# Designing a minibinder against a Vibrio quintilis HTH cro/C1-type protein

The target is an HTH cro/C1-type domain-containing protein from Vibrio quintilis, possibly just one domain of it.

Target sequence: MIDPEMAERIRLIIREKGGYDQFSELTQINRQTLLRIATAKTEPKIGQVMAIATESGVDIKDIVYGKETNDFLQSLHESEDRSDFYSAISSLRKKMSDKMAQIELEQVEIQRDYDKRLQHLEKEIQALRESK

Starting binder sequence: SEEENDRRAERVLRVLRELAANPAAVSREIYEDVLNVALMAQVTSNHGDQVQEAFVDFHEAVKAQ

Computed backbone of the complex, before any changes:
């Protein structure tokens, strides 16, 4: 299914990076294909999304999911009770699940980011244990 | 694979429990990493509900600081 929000994010990236002709050359994606992707006329393949991320310097996660986690954090209210917070995280979980179903989950960069963050957190926990 | 992602989710559960026991050590940067790995574990594994509950418990522990 075509994701118009992802298409709009890609359109804005192309605009900021000098337009379709320049970005077509940078990404090796045909100009007409970029236009169709950016106007939600075609669904981009994961390799095309990866090329867009690489050449723009935008995290692929932010293209695919938008800034859903950042928006969640910025909208977070410290006074929300447990039930309200549970509902908010459930909604974010559903949004991300729907987006991942639209883009194949096996692409290397998303998995690498997950593994990198998890390894970092485990190192922090080990440091806590050793500071006793 | 599904099996690999279930193993990652088990690691995420341990991370959540350890940091919930040490909430003073949770910086904003660490909180953001925890949110990201917890979401990935929820959408990629068979432990989604368990991870979600553990993340809510983690949030409550950090909030109580």
């Amino acid at each position: 299914m075509i994701d118009p929000e992802m298409a709009e994010r890609i359109r804005l990236i192309i605009r900021e990076k000098g337009g379709y002709d320049q970005f077509s050359e940078l990404t090796q994606i045909n100009r007409q294909t970029l236009l169709r992707i950016a106007t939600a006329k075609t669904e981009p393949k994961i390799g095309q999304v990866m090329a867009i991320a690489t050449e723009s310097g935008v995290d692929i996660k932010d293209i695919v999911y938008g800034k859903e986690t950042n928006d969640f954090l910025q909208s977070l209210h410290e006074s929300e009770d447990r039930s309200d917070f549970y509902s908010a995280i459930s909604s974010l979980r559903k949004k991300m699940s729907d987006k991942m179903a639209q883009i194949e989950l096996e692409q290397v960069e998303i998995q690498r980011d997950y593994d990198k963050r998890l390894q970092h957190l485990e190192k922090e926990i080990q440091a806590l244990r050793e500071s006793k | 694979s599904e099996e690999e992602n279930d193993r990652r989710a088990e690691r995420v559960l341990r991370v959540l429990r350890e940091l919930a026991a040490n909430p003073a050590a949770v910086s904003r940067e660490i909180y953001e990493d925890v949110l990201n790995v917890a979401l990935m574990a929820q959408v990629t594994s068979n432990h989604g509900d368990q991870v979600q509950e553990a993340f809510v418990d983690f949030h409550e522990a950090v909030k109580a600081q």

All the structures and binding outcomes here come from prediction, and none was measured.

## 1. Glutamate 18 to valine

Mutating the binder's glutamate 18 to valine gave a predicted gain. Glu18, in the first helix, had lain against the target's Ile125 and formed a salt bridge with its Arg129. Valine gave up the bridge but kept the Ile125 contact, which suggests that a nonpolar partner for isoleucine was worth more than the charge pair. This variant became the running best.

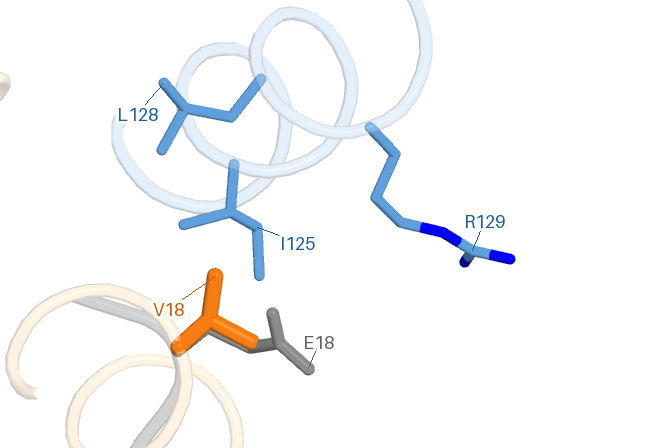
Glutamate 18 to valine near Ile125, Leu128 and Arg129, with the old side chain in gray, the new one in orange and target residues in blue. In every panel, a dashed line is a polar contact in that particular model; the text counts only contacts that most of the models share.

## 2. Tyrosine 31 to histidine, asparagine 36 to leucine, valine 56 to tyrosine

With tyrosine 31 changed to histidine, asparagine 36 to leucine and valine 56 to tyrosine, the variant ranked lower. In the second helix, Tyr31 had touched the target's Leu73 and Asn36 its Arg117. In the third, Val56 had sat against the target's Arg82, Phe85 and Tyr86. The model could no longer place the binder reliably, and this variant alone could not show which mutation was responsible.

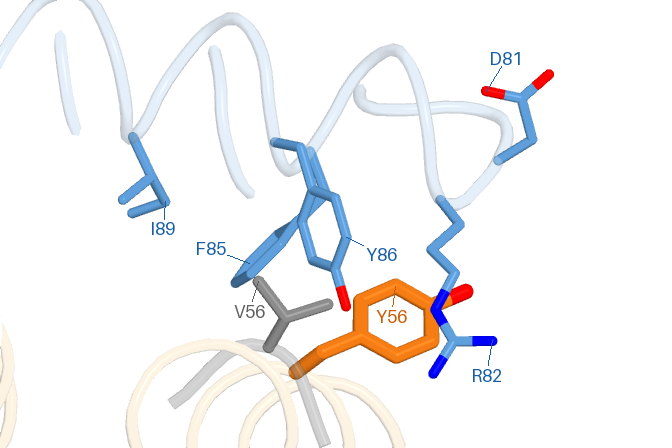
Valine 56 to tyrosine, with the target's Asp81, Arg82, Phe85, Tyr86 and Ile89.

## 3. Alanine 21 to glutamate

Changing alanine 21 to glutamate left the ranking about where it was. Neither side chain, late in the binder's first helix, made lasting contact with the target, so the added charge had no obvious partner. The running best kept alanine.

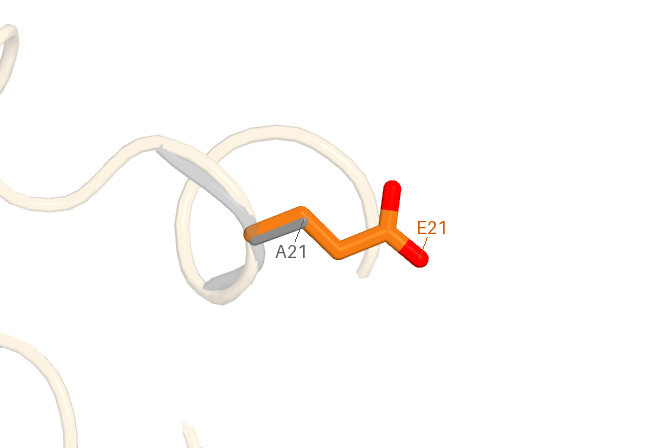
Alanine 21 to glutamate, with no target residue near enough to draw.

## 4. Valine 56 to tyrosine

On its own, valine 56 to tyrosine produced a predicted loss. The compact valine had nestled against the target's Arg82, Phe85 and Tyr86, whereas the tyrosine variant had no dependable binding position. The ring was probably too large for that space, and may account for the loss in variant 2 as well.

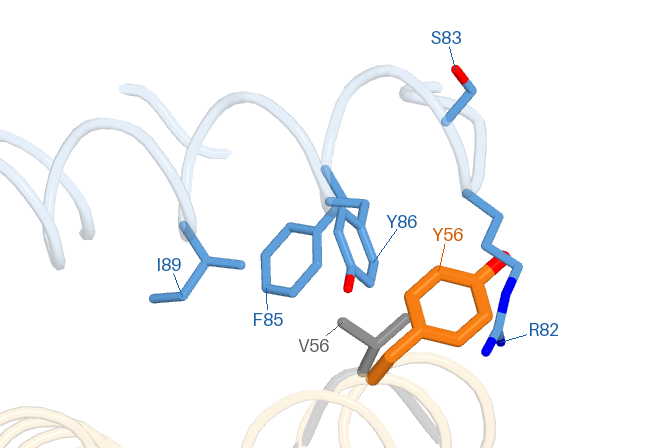
Valine 56 to tyrosine, overlaid on the earlier design's pose, with the target's Arg82, Ser83, Phe85, Tyr86 and Ile89.

## 5. Glutamate 60 to alanine

Replacing glutamate 60 with alanine made little difference to the modelled interface. This third-helix glutamate had only grazed the target's Arg82, and alanine made no consistent contact. So marginal an interaction was apparently dispensable, but the running best stayed as it was.

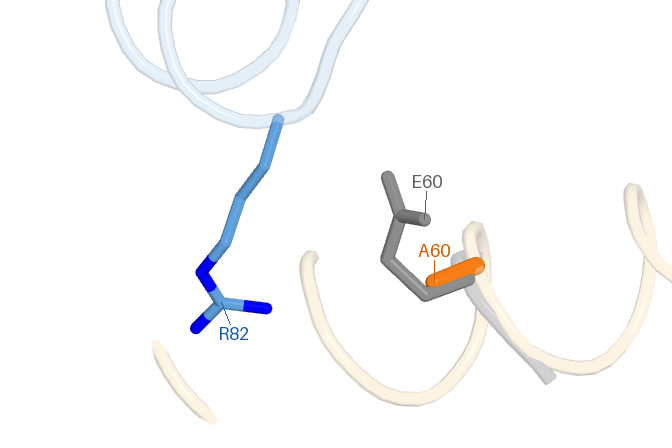
Glutamate 60 to alanine, beside the target's Arg82.

## 6. Aspartate 49 to asparagine

After aspartate 49 was mutated to asparagine, the binder was about as likely to bind, by the model. In the third helix, a salt bridge to the target's Arg93 became a hydrogen bond to the same residue. A neutral polar group seemed to serve as well as a charged one. The mutation was not kept.

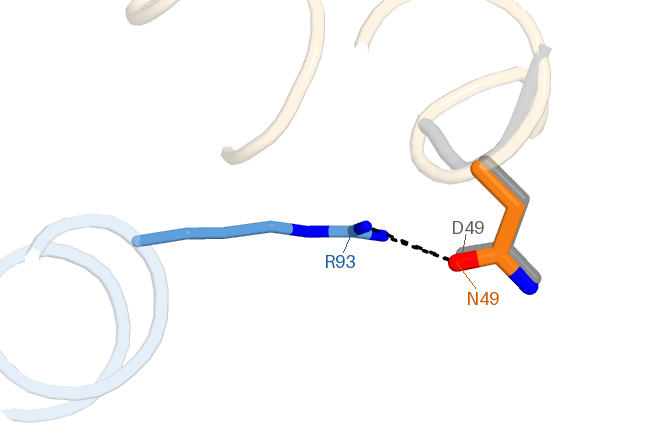
Aspartate 49 to asparagine, next to the target's Arg93.

## 7. Asparagine 5 to serine

The variant with asparagine 5 changed to serine ranked lower. Asn5, early in the first helix, had brushed the target's Gln111 and Tyr114, and the shorter serine held no regular contact. Such faint interactions do not readily explain the loss.

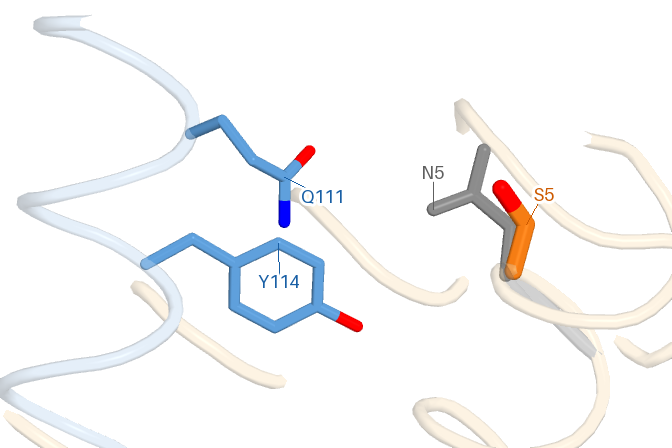
Asparagine 5 to serine, near the target's Gln111 and Tyr114.

## 8. Glutamate 29 to arginine

Mutating glutamate 29 to arginine made the binder less likely to bind, by the model. Glu29, in the second helix, had made only glancing contact with the target's His120, yet with arginine the binder's placement became uncertain. The charge reversal may have mattered, though the contacts leave the cause open.

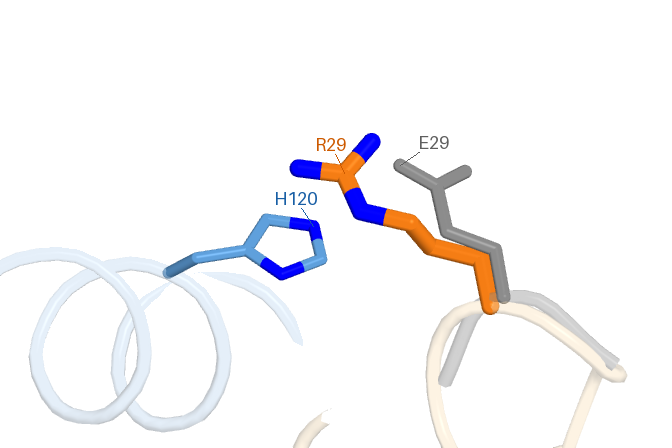
Glutamate 29 to arginine, near the target's His120.

## 9. Alanine 21 to glutamate, glutamine 42 to methionine, serine 45 to threonine

When alanine 21 went to glutamate, glutamine 42 to methionine and serine 45 to threonine, the modelled interface improved. Position 21 and loop position 45 had no stable target contact before or after. In the second helix, Gln42 had rested on the target's Arg93, and the more hydrophobic Met42 also reached its Ile89.

Elsewhere, the binder's Asn36 met the target's Lys61 and Met40 met its Tyr65, while Asp33 lost a hydrogen bond to the target's His120. Methionine was a plausible contributor, but it was not tested alone here. All three mutations entered the running best.

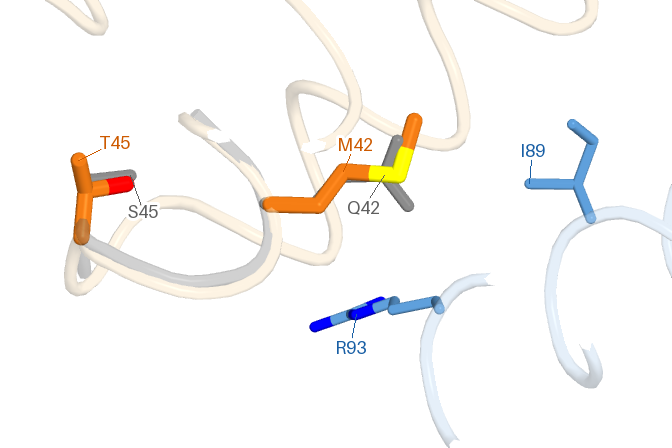
Glutamine 42 to methionine and serine 45 to threonine, with the target's Ile89 and Arg93.

## 10. Glutamate 53 to valine, aspartate 57 to tryptophan, histidine 59 to glutamine

Combining glutamate 53 to valine, aspartate 57 to tryptophan and histidine 59 to glutamine brought a large predicted loss. On the third helix, Glu53 and Asp57 had both formed salt bridges with the target's Arg82, and His59 had leaned on its Phe85. No trustworthy arrangement of the complex emerged. Stripping both acids from around the arginine may have been costly, but the three effects could not be separated.

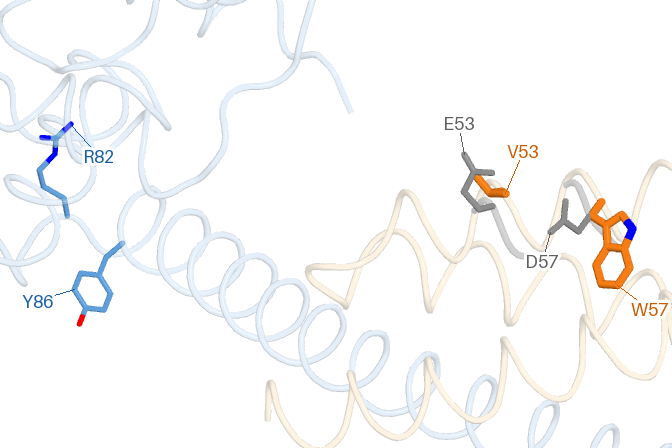
Glutamate 53 to valine and aspartate 57 to tryptophan, with the target's Arg82 and Tyr86.

## 11. Methionine 42 to valine

Changing methionine 42 to valine caused a predicted loss. Valine still touched the target's Arg93 but no longer its Ile89, and the binder's Asn36 and Met40 lost their contacts with the target's Lys61 and Tyr65. Being hydrophobic was apparently not enough: this position seemed to need methionine's reach too.

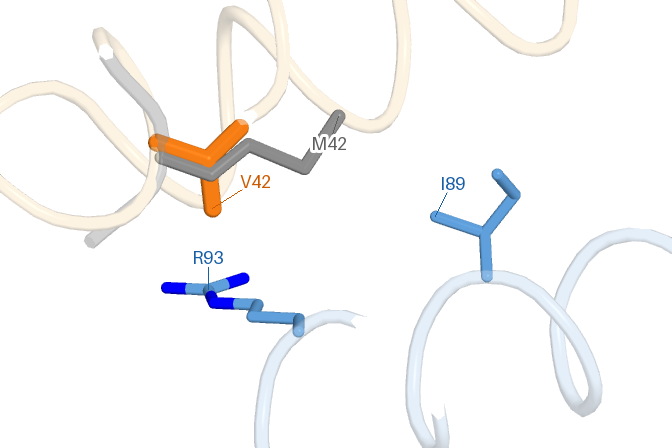
Methionine 42 to valine, with the target's Ile89 and Arg93.

## 12. Glutamate 32 to aspartate, leucine 35 to tyrosine, methionine 42 to glutamine

With glutamate 32 mutated to aspartate, leucine 35 to tyrosine and methionine 42 to glutamine, the modelled interface deteriorated sharply. All three lay in the second helix. The shorter Asp32 let go of the target's Leu73. Tyr35 kept that leucine and gained the target's Leu92, but lost its Thr69 and Phe72, while Gln42 gave up the target's Ile89. Packing thinned in several places at once, so no single mutation could be blamed.

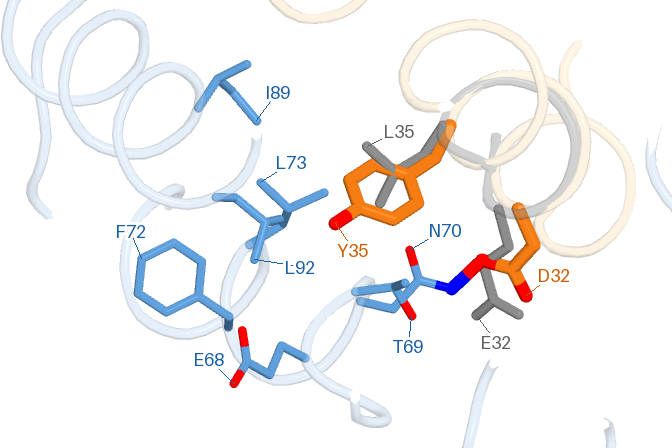
Leucine 35 to tyrosine and glutamate 32 to aspartate, with target residues including Thr69, Phe72, Leu73, Ile89 and Leu92.

## 13. Glutamate 53 to histidine

Swapping glutamate 53 for histidine gave neither a predicted gain nor a loss. The salt bridge to the target's Arg82 disappeared, but histidine lay against the target's Tyr86 and hydrogen-bonded to it. The new interactions may have offset the old one. Glutamate stayed in the running best.

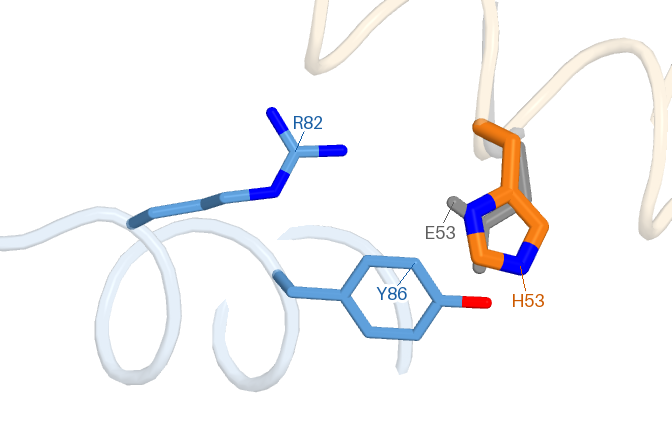
Glutamate 53 to histidine, with the target's Arg82 and Tyr86.

## 14. Leucine 16 to isoleucine, valine 18 to glutamate, glutamate 60 to aspartate

A variant carrying leucine 16 to isoleucine, valine 18 to glutamate and glutamate 60 to aspartate ranked lower. Position 16, in the first helix, stayed out of the interface. Glu18 restored the salt bridge to the target's Arg129, and Asp60 formed one with its Arg82, while the binder's contacts with the target's Lys61 and Tyr65 lapsed. Extra charge pairs did not ensure a better design. The result fit the earlier preference for Val18 without isolating it.

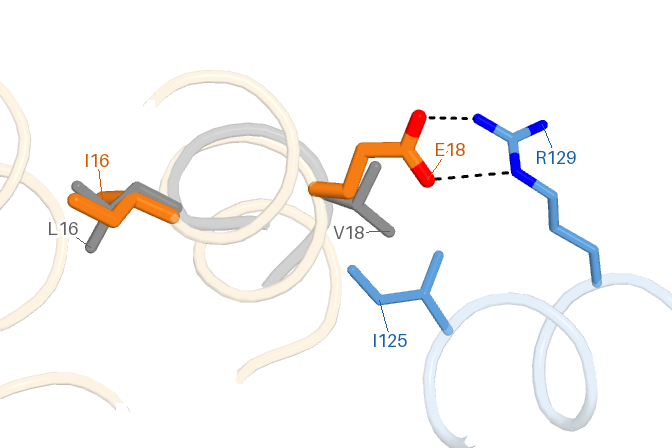
Valine 18 to glutamate and leucine 16 to isoleucine, with the target's Ile125 and Arg129.

## 15. Leucine 35 to tryptophan

Mutating leucine 35 to tryptophan gave a large predicted gain. Leucine had sat against the target's Thr69, Phe72 and Leu73. Tryptophan held all of these and extended to the target's Ile89 and Leu92, so its broad indole ring probably filled a largely hydrophobic site more completely. Tyrosine, in variant 12, had covered only part of that site.

The binder's Leu39 and Met40 also picked up the target's Lys61, and Asn36 reached its Asp59, although Asp33 lost a salt bridge to the target's Arg117. This variant became the running best.

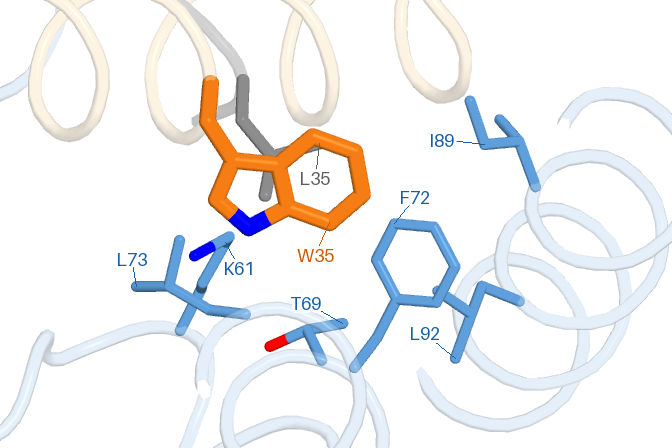
Leucine 35 to tryptophan, among the target's Lys61, Thr69, Phe72, Leu73, Ile89 and Leu92.

## 16. Asparagine 36 to alanine, methionine 42 to glutamine, glutamine 52 to glutamate

Changing asparagine 36 to alanine, methionine 42 to glutamine and glutamine 52 to glutamate left the binder far less likely to bind, by the model. Asn36 had touched the target's Asp59 and hydrogen-bonded to its Lys61, and Met42 had spanned its Ile89 and Arg93. Gln52, in the third helix, had hydrogen-bonded to the target's Ser90, Arg93 and Tyr86 backbone.

The prediction no longer settled on a binding mode. Alanine has no polar side chain, and glutamate lacks glutamine's hydrogen-bond donor, but any of the three mutations could have contributed.

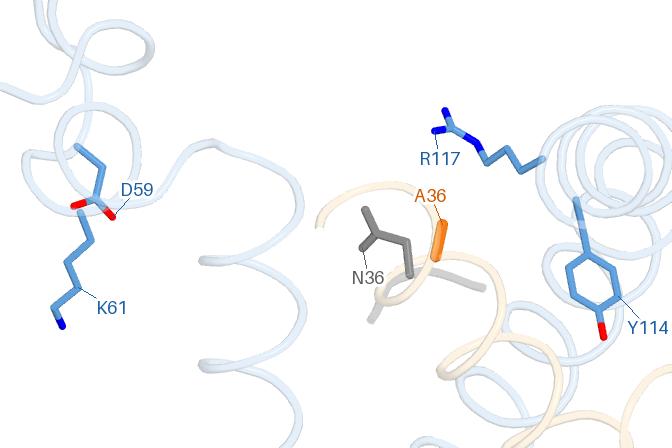
Asparagine 36 to alanine, with the target's Asp59, Lys61, Tyr114 and Arg117.

## 17. Glutamate 53 to lysine

With glutamate 53 replaced by lysine, the variant ranked far lower. The salt bridge to the target's Arg82 gave way to a positive charge close to that arginine. Since histidine had been tolerated here, repulsion was a likelier cause than the missing bridge alone.

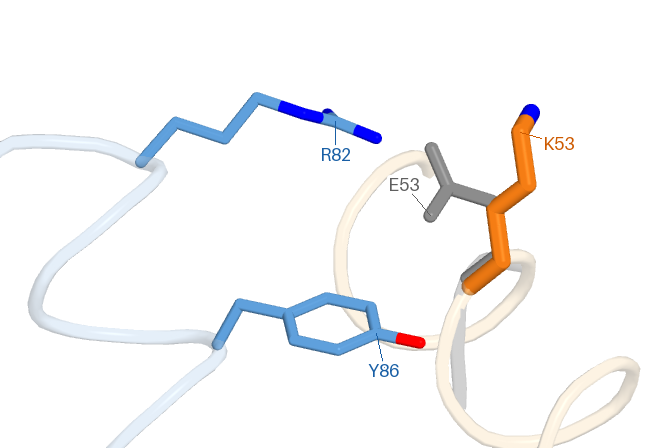
Glutamate 53 to lysine, with the target's Arg82 and Tyr86.

## 18. Valine 37 to alanine

Trimming valine 37 to alanine made the modelled interface deteriorate markedly. From the second helix, valine had pressed against the target's Arg117, Leu118 and Leu121, whereas alanine scarcely reached Leu121. Removing two methyl groups probably left a gap in the hydrophobic packing.

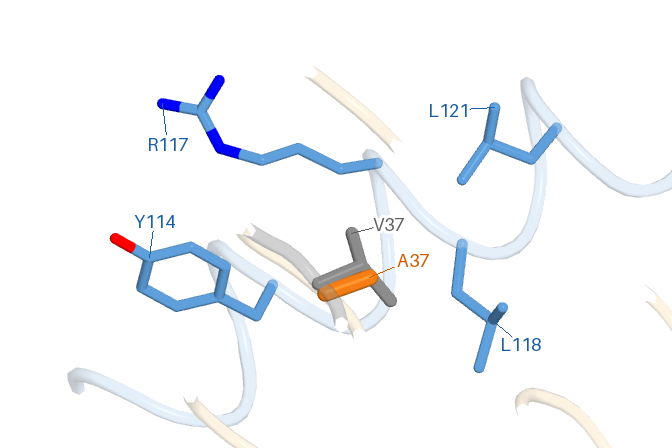
Valine 37 to alanine, with the target's Tyr114, Arg117, Leu118 and Leu121.

## 19. Arginine 11 to methionine

Mutating arginine 11 to methionine left the ranking essentially unchanged. In the first helix, arginine had lain along the target's Leu118 and formed a salt bridge with its Glu122. Methionine kept Leu118 and added the target's Gln119, suggesting that a long side chain could do the job without the charge. The mutation was not carried forward.

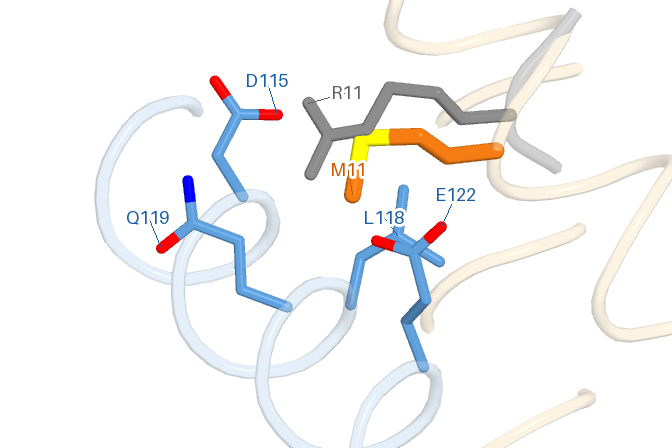
Arginine 11 to methionine, with the target's Asp115, Leu118, Gln119 and Glu122.

## The final design

The best design overall was variant 15, which ranked far higher than the start and had a confidently predicted interface. It carried glutamate 18 to valine, alanine 21 to glutamate, leucine 35 to tryptophan, glutamine 42 to methionine and serine 45 to threonine.

Final binder sequence: SEEENDRRAERVLRVLRVLAENPAAVSREIYEDVWNVALMAMVTTNHGDQVQEAFVDFHEAVKAQ

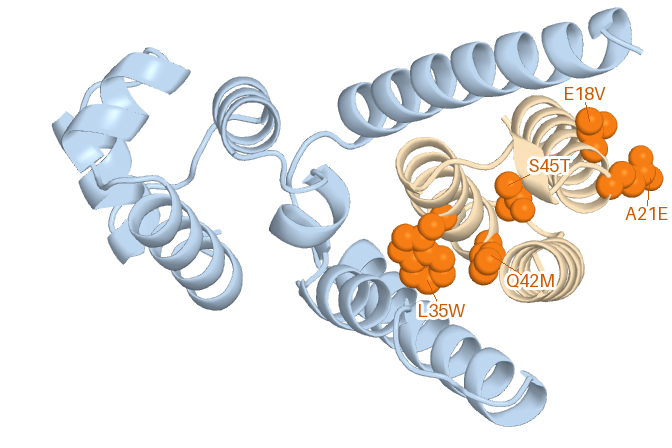
The final complex, with the target in pale blue, the binder in pale orange and side chains that differ from the start as orange spheres.

## What this target wants from a binder

The predictions favor well-fitted hydrophobic side chains, especially on the binder's second helix: tryptophan at 35 against the target's Phe72, Leu73, Ile89 and Leu92, valine at 37 against its Leu118 and Leu121, and methionine at 42 reaching its Ile89. On the other helices, they favor valine at 18 beside the target's Ile125 and a compact valine at 56 against its Phe85 and Tyr86.

Among polar residues, they favor keeping acids at binder positions 53 and 57 near the target's Arg82, though histidine can stand in at 53. Asn36 and Gln52 supply modelled hydrogen bonds but were never tested singly. The salt bridges at 11, 49 and 53 each appeared replaceable when another contact took over.

The predictions weigh against lysine at 53, arginine at 29, serine at 5, tyrosine at 56, and shorter side chains at 37 or 42.